Mutations in a nanobody designed against a carboxymuconolactone decarboxylase-like protein

A phenylalanine, accompanied by two histidines, stood out among the many small and charged residues of the helical site studied here. The target was a carboxymuconolactone decarboxylase-like domain-containing protein from Bacillota, and the binder was a nanobody. All structures and binding outcomes were computed by a predictive model, and none was measured experimentally.

Target sequence: MSYIDERKENGEMNKELVKSAPEIMKAFGDLHAEYTKESATTLVEKEMVALGISITIKCIPCMLAHITSFKKAGGTREQLVDVIKTCILMNGGPGTAYGAKALKMYDELD

Starting nanobody: EVQLVESGGGLVQPGGSLRLSCAASGSIVSKNWMAWYRQAPGKGRELVAGISSKGSTDYADSVKGRFTISRDNAKNTLYLQMNSLRPEDTAVYYCAFIDEKTPYYFDRLYWGQGTLVTVSS

Folding the sequences together gives this model.
Amino acid sequence: MSYIDERKENGEMNKELVKSAPEIMKAFGDLHAEYTKESATTLVEKEMVALGISITIKCIPCMLAHITSFKKAGGTREQLVDVIKTCILMNGGPGTAYGAKALKMYDELD
Amino acid sequence: EVQLVESGGGLVQPGGSLRLSCAASGSIVSKNWMAWYRQAPGKGRELVAGISSKGSTDYADSVKGRFTISRDNAKNTLYLQMNSLRPEDTAVYYCAFIDEKTPYYFDRLYWGQGTLVTVSS
């Protein structure tokens, strides 16, 4: 299964959660909308932080979502590599393993 | 700007019928999963019926056989036909849709202001 397919499948599962728990999932979606507003950091910078966290906690669905947003916002492969360097510094082996996955996601996802 | 405006609520006796309408802005009804939720006093909102962009329908067990969701894409309007109404159907009814944005995990749910349905003798 490609990361394109995995992203689609995870999105479908998340939509079922939204339908089943509408109030808290609406609050979560609204929280995300607030997160994307212009502030002291750009959206690219925000997504770099989110990717550092996502890689560190080993959340594949989070990485898929944030790579997508990062690329859409204009985030570059070189910026992602710098995020991964920080993950390796802070987490060692897991930083390499999940950093490699994040690079593959960047190269594969549109 | 997303707008969903429900209408058609009212007071009805048990066994009666009502038809709810939802006027939606833009092309929302034809392009998205649309739904009716309801909220009884003191309770959370629950899914009543949904309809996909391709016309597939789904219903809460409590309303199957009594309620029918439908849409008119040309009028950008969603409907809920409610038959054989019971006191337990008393609630504020909300028209809703999910705006599926990228990334897929941060979909935005929208609902209108609601229309009150009261089923009592």

Residues were numbered sequentially along each chain, without an antibody numbering scheme. The starting binder met the target mainly through CDR3, together with Trp33 in CDR1 and the framework residues Tyr37, Arg45 and Trp111. Each trial mutated the best design so far, called the reference, and was compared with it.

Trial 1 combined Y105F and F106W in CDR3. Tyr105 had packed against target Asn14, Pro61 and Ala65, and Phe106 against target Phe28, His32 and His66. Upon mutation, the complex was predicted to form about as readily, and the reference was unchanged. Phe105 kept Ala65 and made a backbone hydrogen bond to Asn14, while Trp106 kept the old partners and added Ala65. Both positions remained aromatic, which probably explained the tolerance.

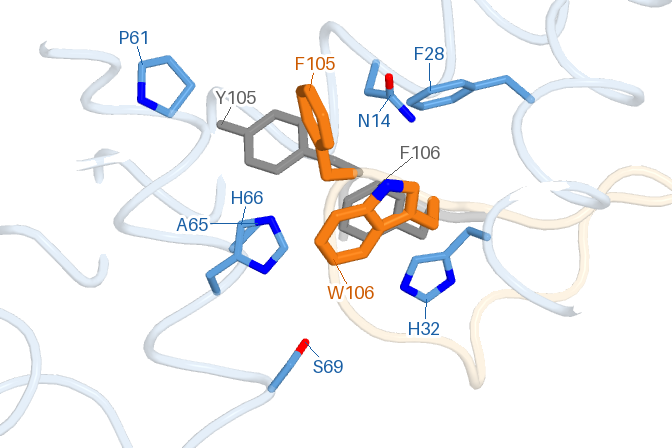
Y105F and F106W near target Asn14, Phe28, His32, Ala65 and His66, with old side chains gray, new ones orange and target residues blue. Only one of the repeated predictions is pictured each time, with dashes for its possible hydrogen bonds; the text follows the consensus of the predictions, so the two can differ.

Trial 2 paired Y105M with R108F, also in CDR3. Arg108 had touched target Gly29 and Ala33 and formed a salt bridge with Asp30. In this variant, the predicted interaction was strongly disfavoured. Met105 lay against target Cys62 and Ala65, Phe108 reached only Gly29, and binder Leu109 lost target Lys26. The missing salt bridge was a plausible cause, although neither mutation was tested alone.

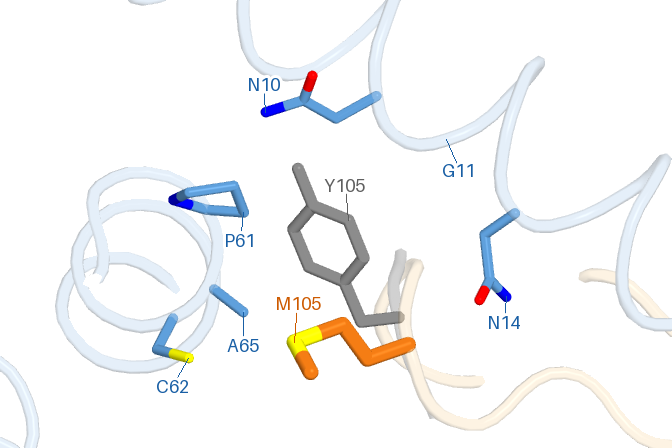
Y105M near target Asn14, Pro61, Cys62 and Ala65.

Trial 3 made Y105D alone, replacing the ring that lay on target Asn14, Pro61 and Ala65. The mutation disfavoured modelled binding and was discarded. Asp105 formed a salt bridge with target Lys72 instead, and binder Ile98, Pro103 and Tyr104 each gave up some packing, though Tyr104 gained target Thr68. A carboxylate was probably ill suited to the largely nonpolar patch that the ring had covered.

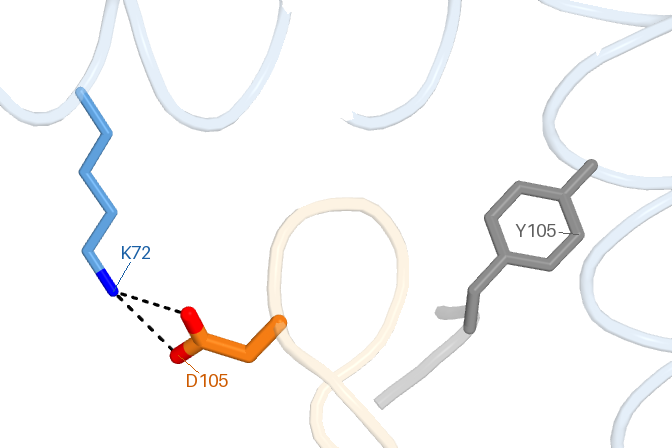
Y105D and target Lys72, with the old binder laid onto the new pose.

Trial 4 introduced P103N in CDR3, where the proline had rested on target Ala65 and Ser69. The predicted affinity exceeded that of the reference, and this variant became the new reference. Asn103 only grazed target His32, Ala65, Thr68 and Ser69, but binder Thr102 gained a hydrogen bond to target Lys72 and Tyr105 shifted its packing. Removing the rigid proline may have let the loop settle more comfortably.

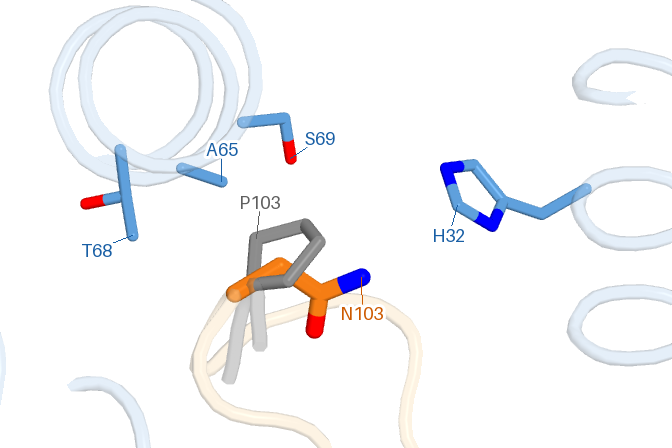
P103N near target His32, Ala65, Thr68 and Ser69.

Trial 5 combined E100Y and L109V in CDR3. Glu100 had formed a salt bridge with target Lys15, and Leu109 had packed against target Val18, Pro22 and Lys26. With these mutations, the modelled complex formed less readily. Tyr100 still touched Lys15 but could not pair with its charge, and the shorter Val109 reached only Lys26. The hydrogen bond from binder Thr102 also disappeared. Any of these losses could have contributed.

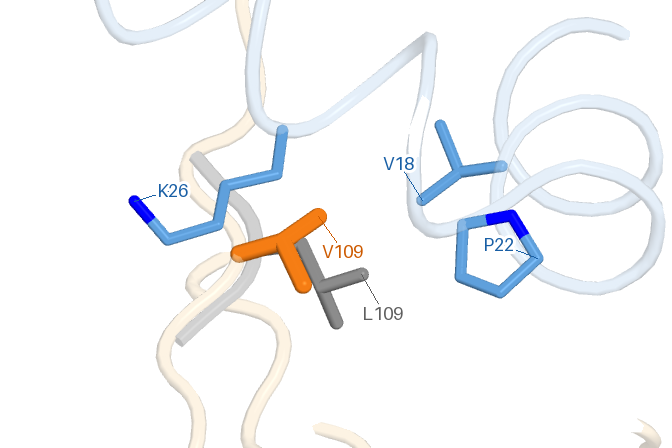
L109V near target Val18, Pro22 and Lys26.

Trial 6 tested L109H alone at the same contact with target Val18, Pro22 and Lys26. Under this variant, interaction was predicted to be strongly disfavoured. The model could not place the binder with confidence, so no new contacts could be assigned. A flat, polar imidazole may have been a poor substitute for leucine on this aliphatic surface.

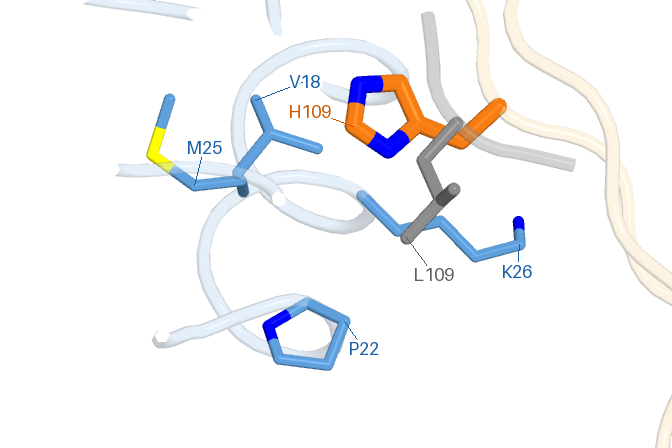
L109H near target Val18, Pro22, Met25 and Lys26.

Trial 7 replaced the same leucine with methionine, L109M. This mutation strongly disfavoured computed binding. Met109 retained only target Val18. Binder Glu100 lost its salt bridge to target Lys15 while Asp107 gained one, and Thr102 and Arg108 also lost contacts. Hydrophobicity alone thus seemed insufficient at position 109, where the length and branching of leucine may have held the loop in place.

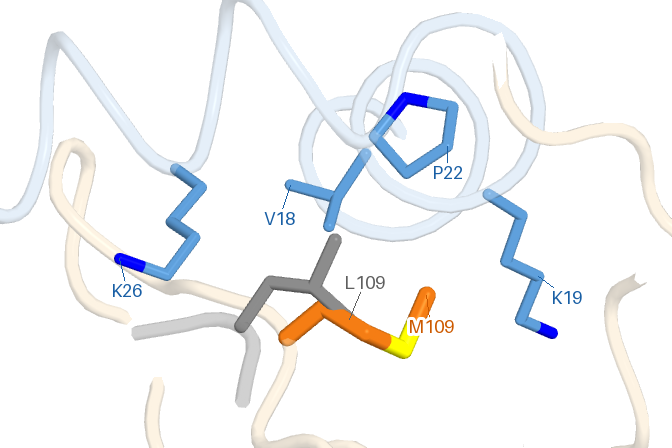
L109M near target Val18, Lys19, Pro22 and Lys26.

Trial 8 combined Y105L and F106Y. In the reference, Tyr105 touched target Phe28, Cys62 and Ala65 and made a backbone hydrogen bond to Asn14, while Phe106 lay against Phe28, His32 and His66. The affinity predicted for the pair surpassed that of the reference, and both mutations were carried forward. Leu105 packed on target Pro61, Cys62 and Ala65. Tyr106 preserved the ring contacts and added a hydrogen bond to His66. Either the aliphatic fit or the new hydroxyl could have accounted for the gain.

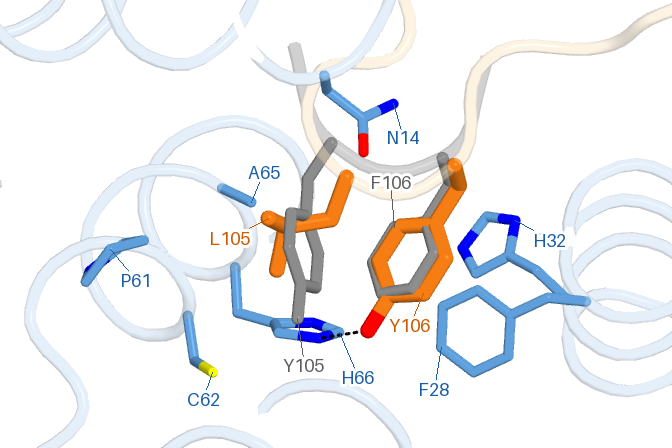
Y105L and F106Y near target Phe28, His32, Pro61, Cys62, Ala65 and His66.

Trial 9 made Y104F and D107Y in CDR3. Tyr104 had leaned on target Arg7, and Asp107 had hydrogen-bonded to target Asn14. The complex was predicted to form about as readily as before, so the reference stood. Phe104 spread across target Arg7, Asn10, Gly11, Pro61, Leu64 and Ala65 and made a backbone hydrogen bond to Asn14, while Tyr107 touched Gly11 and Lys15. The added packing may have been offset by losing the Asp107 hydrogen bond and the contact between binder Ile98 and Lys15.

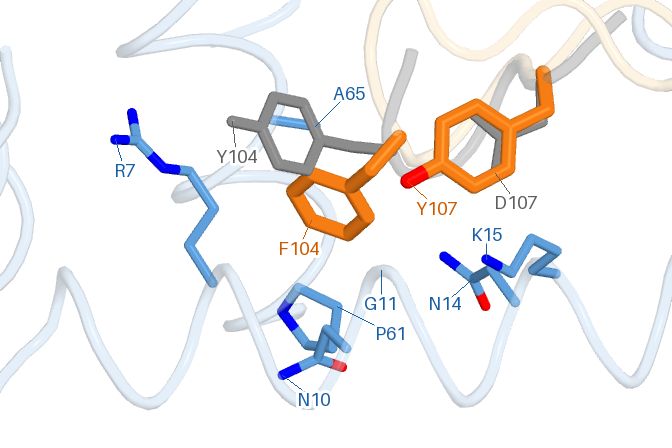
Y104F and D107Y near target Arg7, Asn10, Gly11, Asn14 and Lys15.

Trial 10 paired W33E in CDR1 with Y104W. Trp33 had packed on target Lys19, and Tyr104 on target Arg7. In this variant, the modelled interaction was heavily disfavoured. Glu33 formed salt bridges with target Lys15 and Lys19, Trp104 touched Arg7, Lys8 and Thr68, and binder Tyr37 lost its hydrogen bond to the Lys19 backbone. Exposed charge pairs may have been poor compensation for the Trp33 ring, though the added bulk at 104 could equally have been responsible.

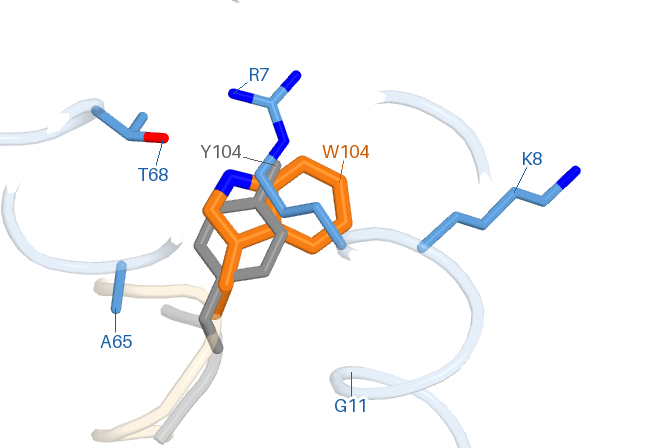
Y104W near target Arg7, Lys8, Gly11 and Thr68.

Trial 11 combined L105W and Y106F. Leu105 had covered target Pro61, Cys62 and Ala65, and Tyr106 had hydrogen-bonded to target His66. These mutations disfavoured predicted binding. Trp105 packed on Asn14, Pro61 and Ala65 and made a backbone hydrogen bond to Asn14. Phe106 kept the ring contacts without the His66 bond, and binder Leu109 lost target Val18. The result was consistent with a preference for the leucine and tyrosine pair, but did not separate their roles.

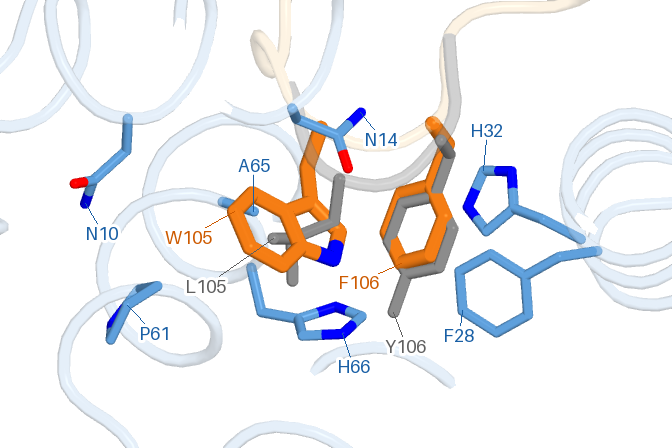
L105W and Y106F near target Asn14, Phe28, His32, Pro61 and His66.

Trial 12 introduced Y106K, replacing the ring that met target Phe28, His32 and His66. The predicted affinity trailed that of the reference by a wide margin. Lys106 touched only His32, and binder Leu109 again lost target Val18, despite new contacts from Asn103 and Tyr104. A flexible, charged chain probably could not stand in for a ring within this aromatic cluster.

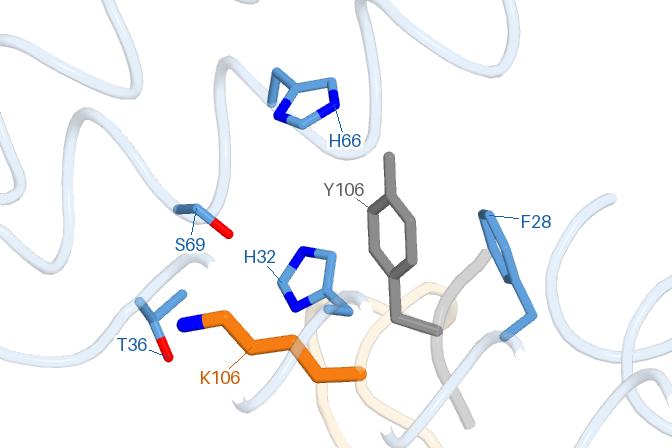
Y106K near target Phe28, His32 and His66.

Trial 13 made T102P in CDR3, where the threonine had no persistent target contact in the current reference. Upon mutation, the modelled complex formed about as readily, and the proline was not retained. Pro102 merely brushed target Arg7, Thr68 and Lys72, suggesting that this side chain contributed little.

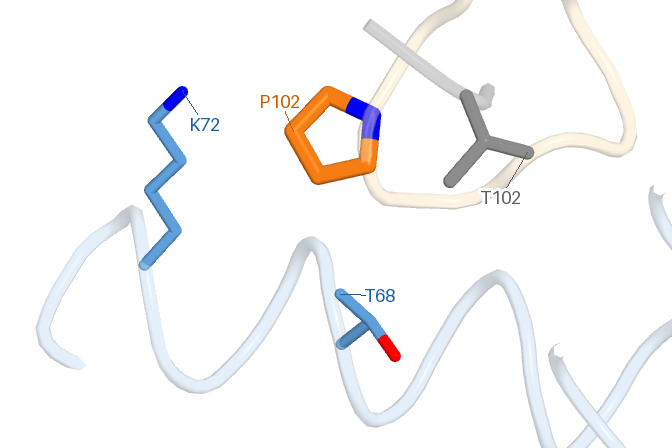
T102P near target Thr68 and Lys72, with the old binder laid onto the new pose.

Trial 14 tested I98E at the base of CDR3, where the isoleucine had packed on target Lys15, Val18 and Lys19. Under this variant, the predicted interaction was greatly disfavoured. Glu98 touched Lys15 and Val18 but formed no salt bridge. Binder Arg108 moved from target Gly29 toward the like-charged Lys26, which binder Leu109 no longer touched. An unpaired charge beside Val18 probably disturbed the seating of the loop.

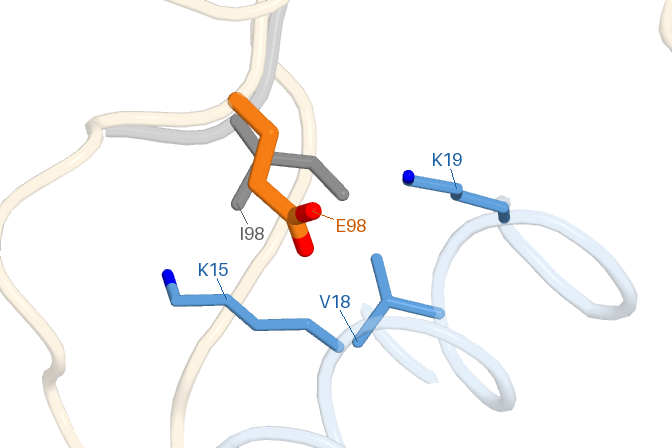
I98E near target Lys15, Val18 and Lys19.

Trial 15 combined L105V and Y106G, replacing the side chains that covered target Pro61, Cys62 and Ala65 and the Phe28, His32 and His66 cluster. The pair sharply disfavoured computed binding. Val105 shifted onto Phe28, His32 and Ala65, while Gly106 scarcely reached Gly29 and His32. The valine apparently could not make up for the missing ring, although its own effect was not isolated.

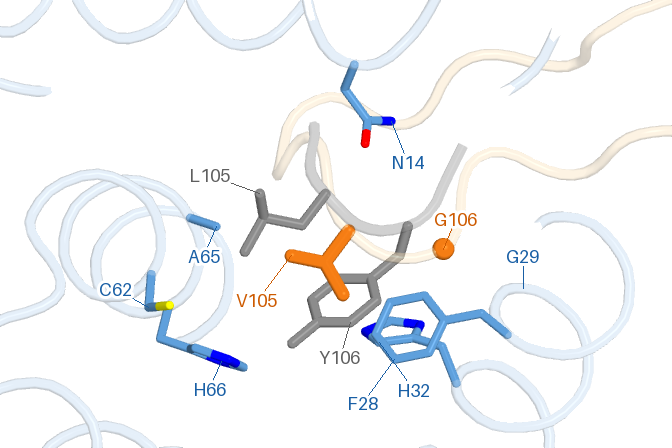
L105V and Y106G near target Phe28, Gly29, His32, Ala65 and His66.

Trial 16 paired D58E in CDR2 with Y104G. Asp58 had made no lasting target contact, and Tyr104 had rested on target Arg7. The predicted affinity exceeded that of the reference, and both mutations were adopted. The longer Glu58 reached target Lys19 to form a salt bridge, while Gly104 lay lightly against Arg7, Asn10, Gly11 and Asn14. Binder Trp33 gained target Lys15 as Ile98 lost both lysines. The new charge pair, a more flexible loop, or both may have been responsible.

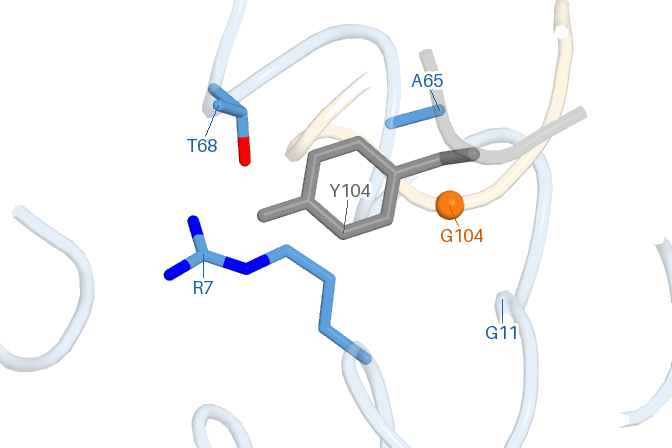
Y104G near target Arg7, Gly11, Ala65 and Thr68.

Trial 17 made Y106K in the new reference, where Tyr106 still lay against target Phe28, His32 and His66. The complex was predicted to form far less readily. Lys106 again retained only His32, and a new backbone hydrogen bond from binder Gly104 to target Asn14 did not compensate. The preference for a ring thus appeared to hold in both backgrounds.

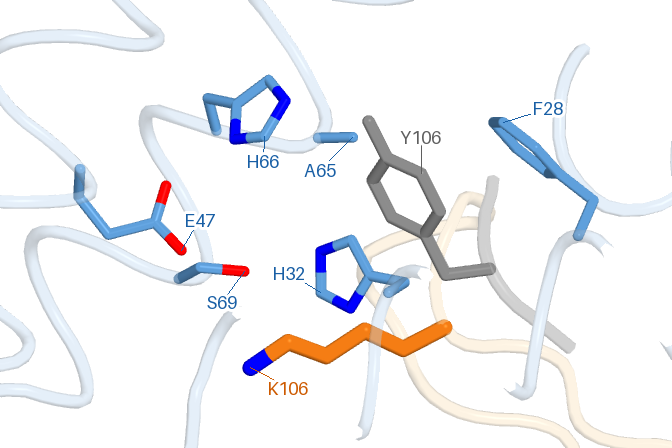
Y106K near target Phe28, His32, Ala65 and His66.

Trial 18 introduced G104R, where the glycine had made only faint contact with target Arg7, Asn10, Gly11 and Asn14. In this variant, the modelled interaction was disfavoured. Arg104 packed on Arg7 and Gly11, hydrogen-bonded to the Gly11 backbone and formed a salt bridge with target Glu12. These added contacts did not explain the outcome, which may have reflected lost backbone freedom or a positive charge close to Arg7.

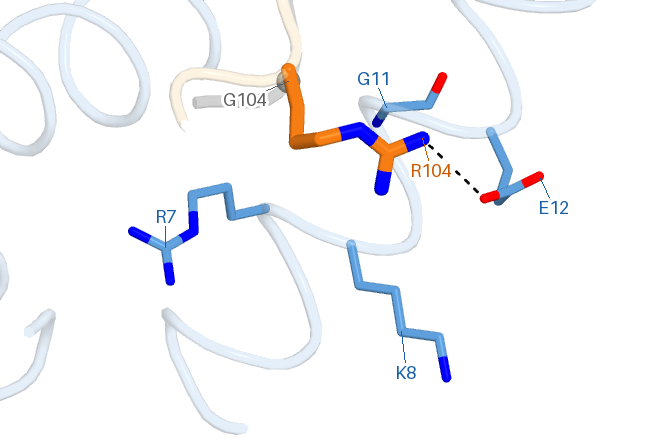
G104R near target Arg7, Lys8, Gly11 and Glu12.

The best design overall came from trial 16 and carried D58E, P103N, Y104G, Y105L and F106Y. It was predicted to bind far better than the starting nanobody, and its interface was modelled with confidence.

Final nanobody: EVQLVESGGGLVQPGGSLRLSCAASGSIVSKNWMAWYRQAPGKGRELVAGISSKGSTEYADSVKGRFTISRDNAKNTLYLQMNSLRPEDTAVYYCAFIDEKTNGLYDRLYWGQGTLVTVSS

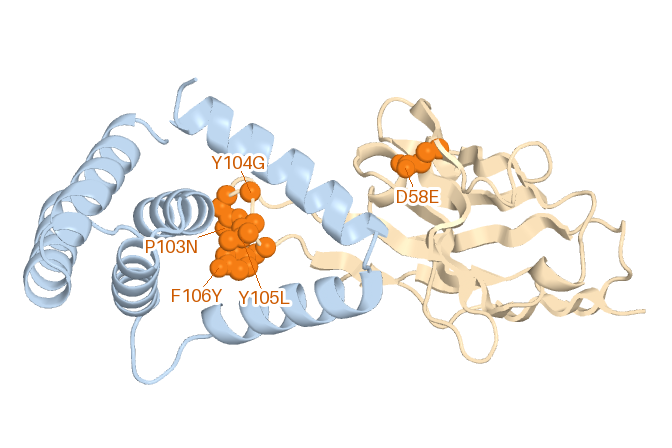
The whole final complex, with the target pale blue, the binder pale orange and side chains that differ from the start as orange spheres.

The predictions favoured a binder anchored by an aromatic ring at 106 against target Phe28, His32 and His66, with tyrosine also offering a hydrogen bond to His66. They favoured leucine at 109 across target Val18, Pro22 and Lys26, isoleucine at 98 on Val18, and a nonpolar residue such as leucine at 105 on Ala65. Asparagine was preferred to proline at 103, where it ultimately hydrogen-bonded to target Ser69, and glycine was preferred to arginine at 104.

Around these positions, the best model paired binder Glu58, Glu100 and Arg108 with target Lys19, Lys15 and Asp30, respectively, and laid Trp33 over both lysines, although none of these residues was varied alone. The unmutated framework residues Tyr37, Arg45 and Trp111 covered the target surface from Lys19 to Lys26. The predictions argued against charges at 98, 105 and 106, against removing the ring at 106, and against histidine or methionine at 109. They gave no support for trading established packing for a new salt bridge.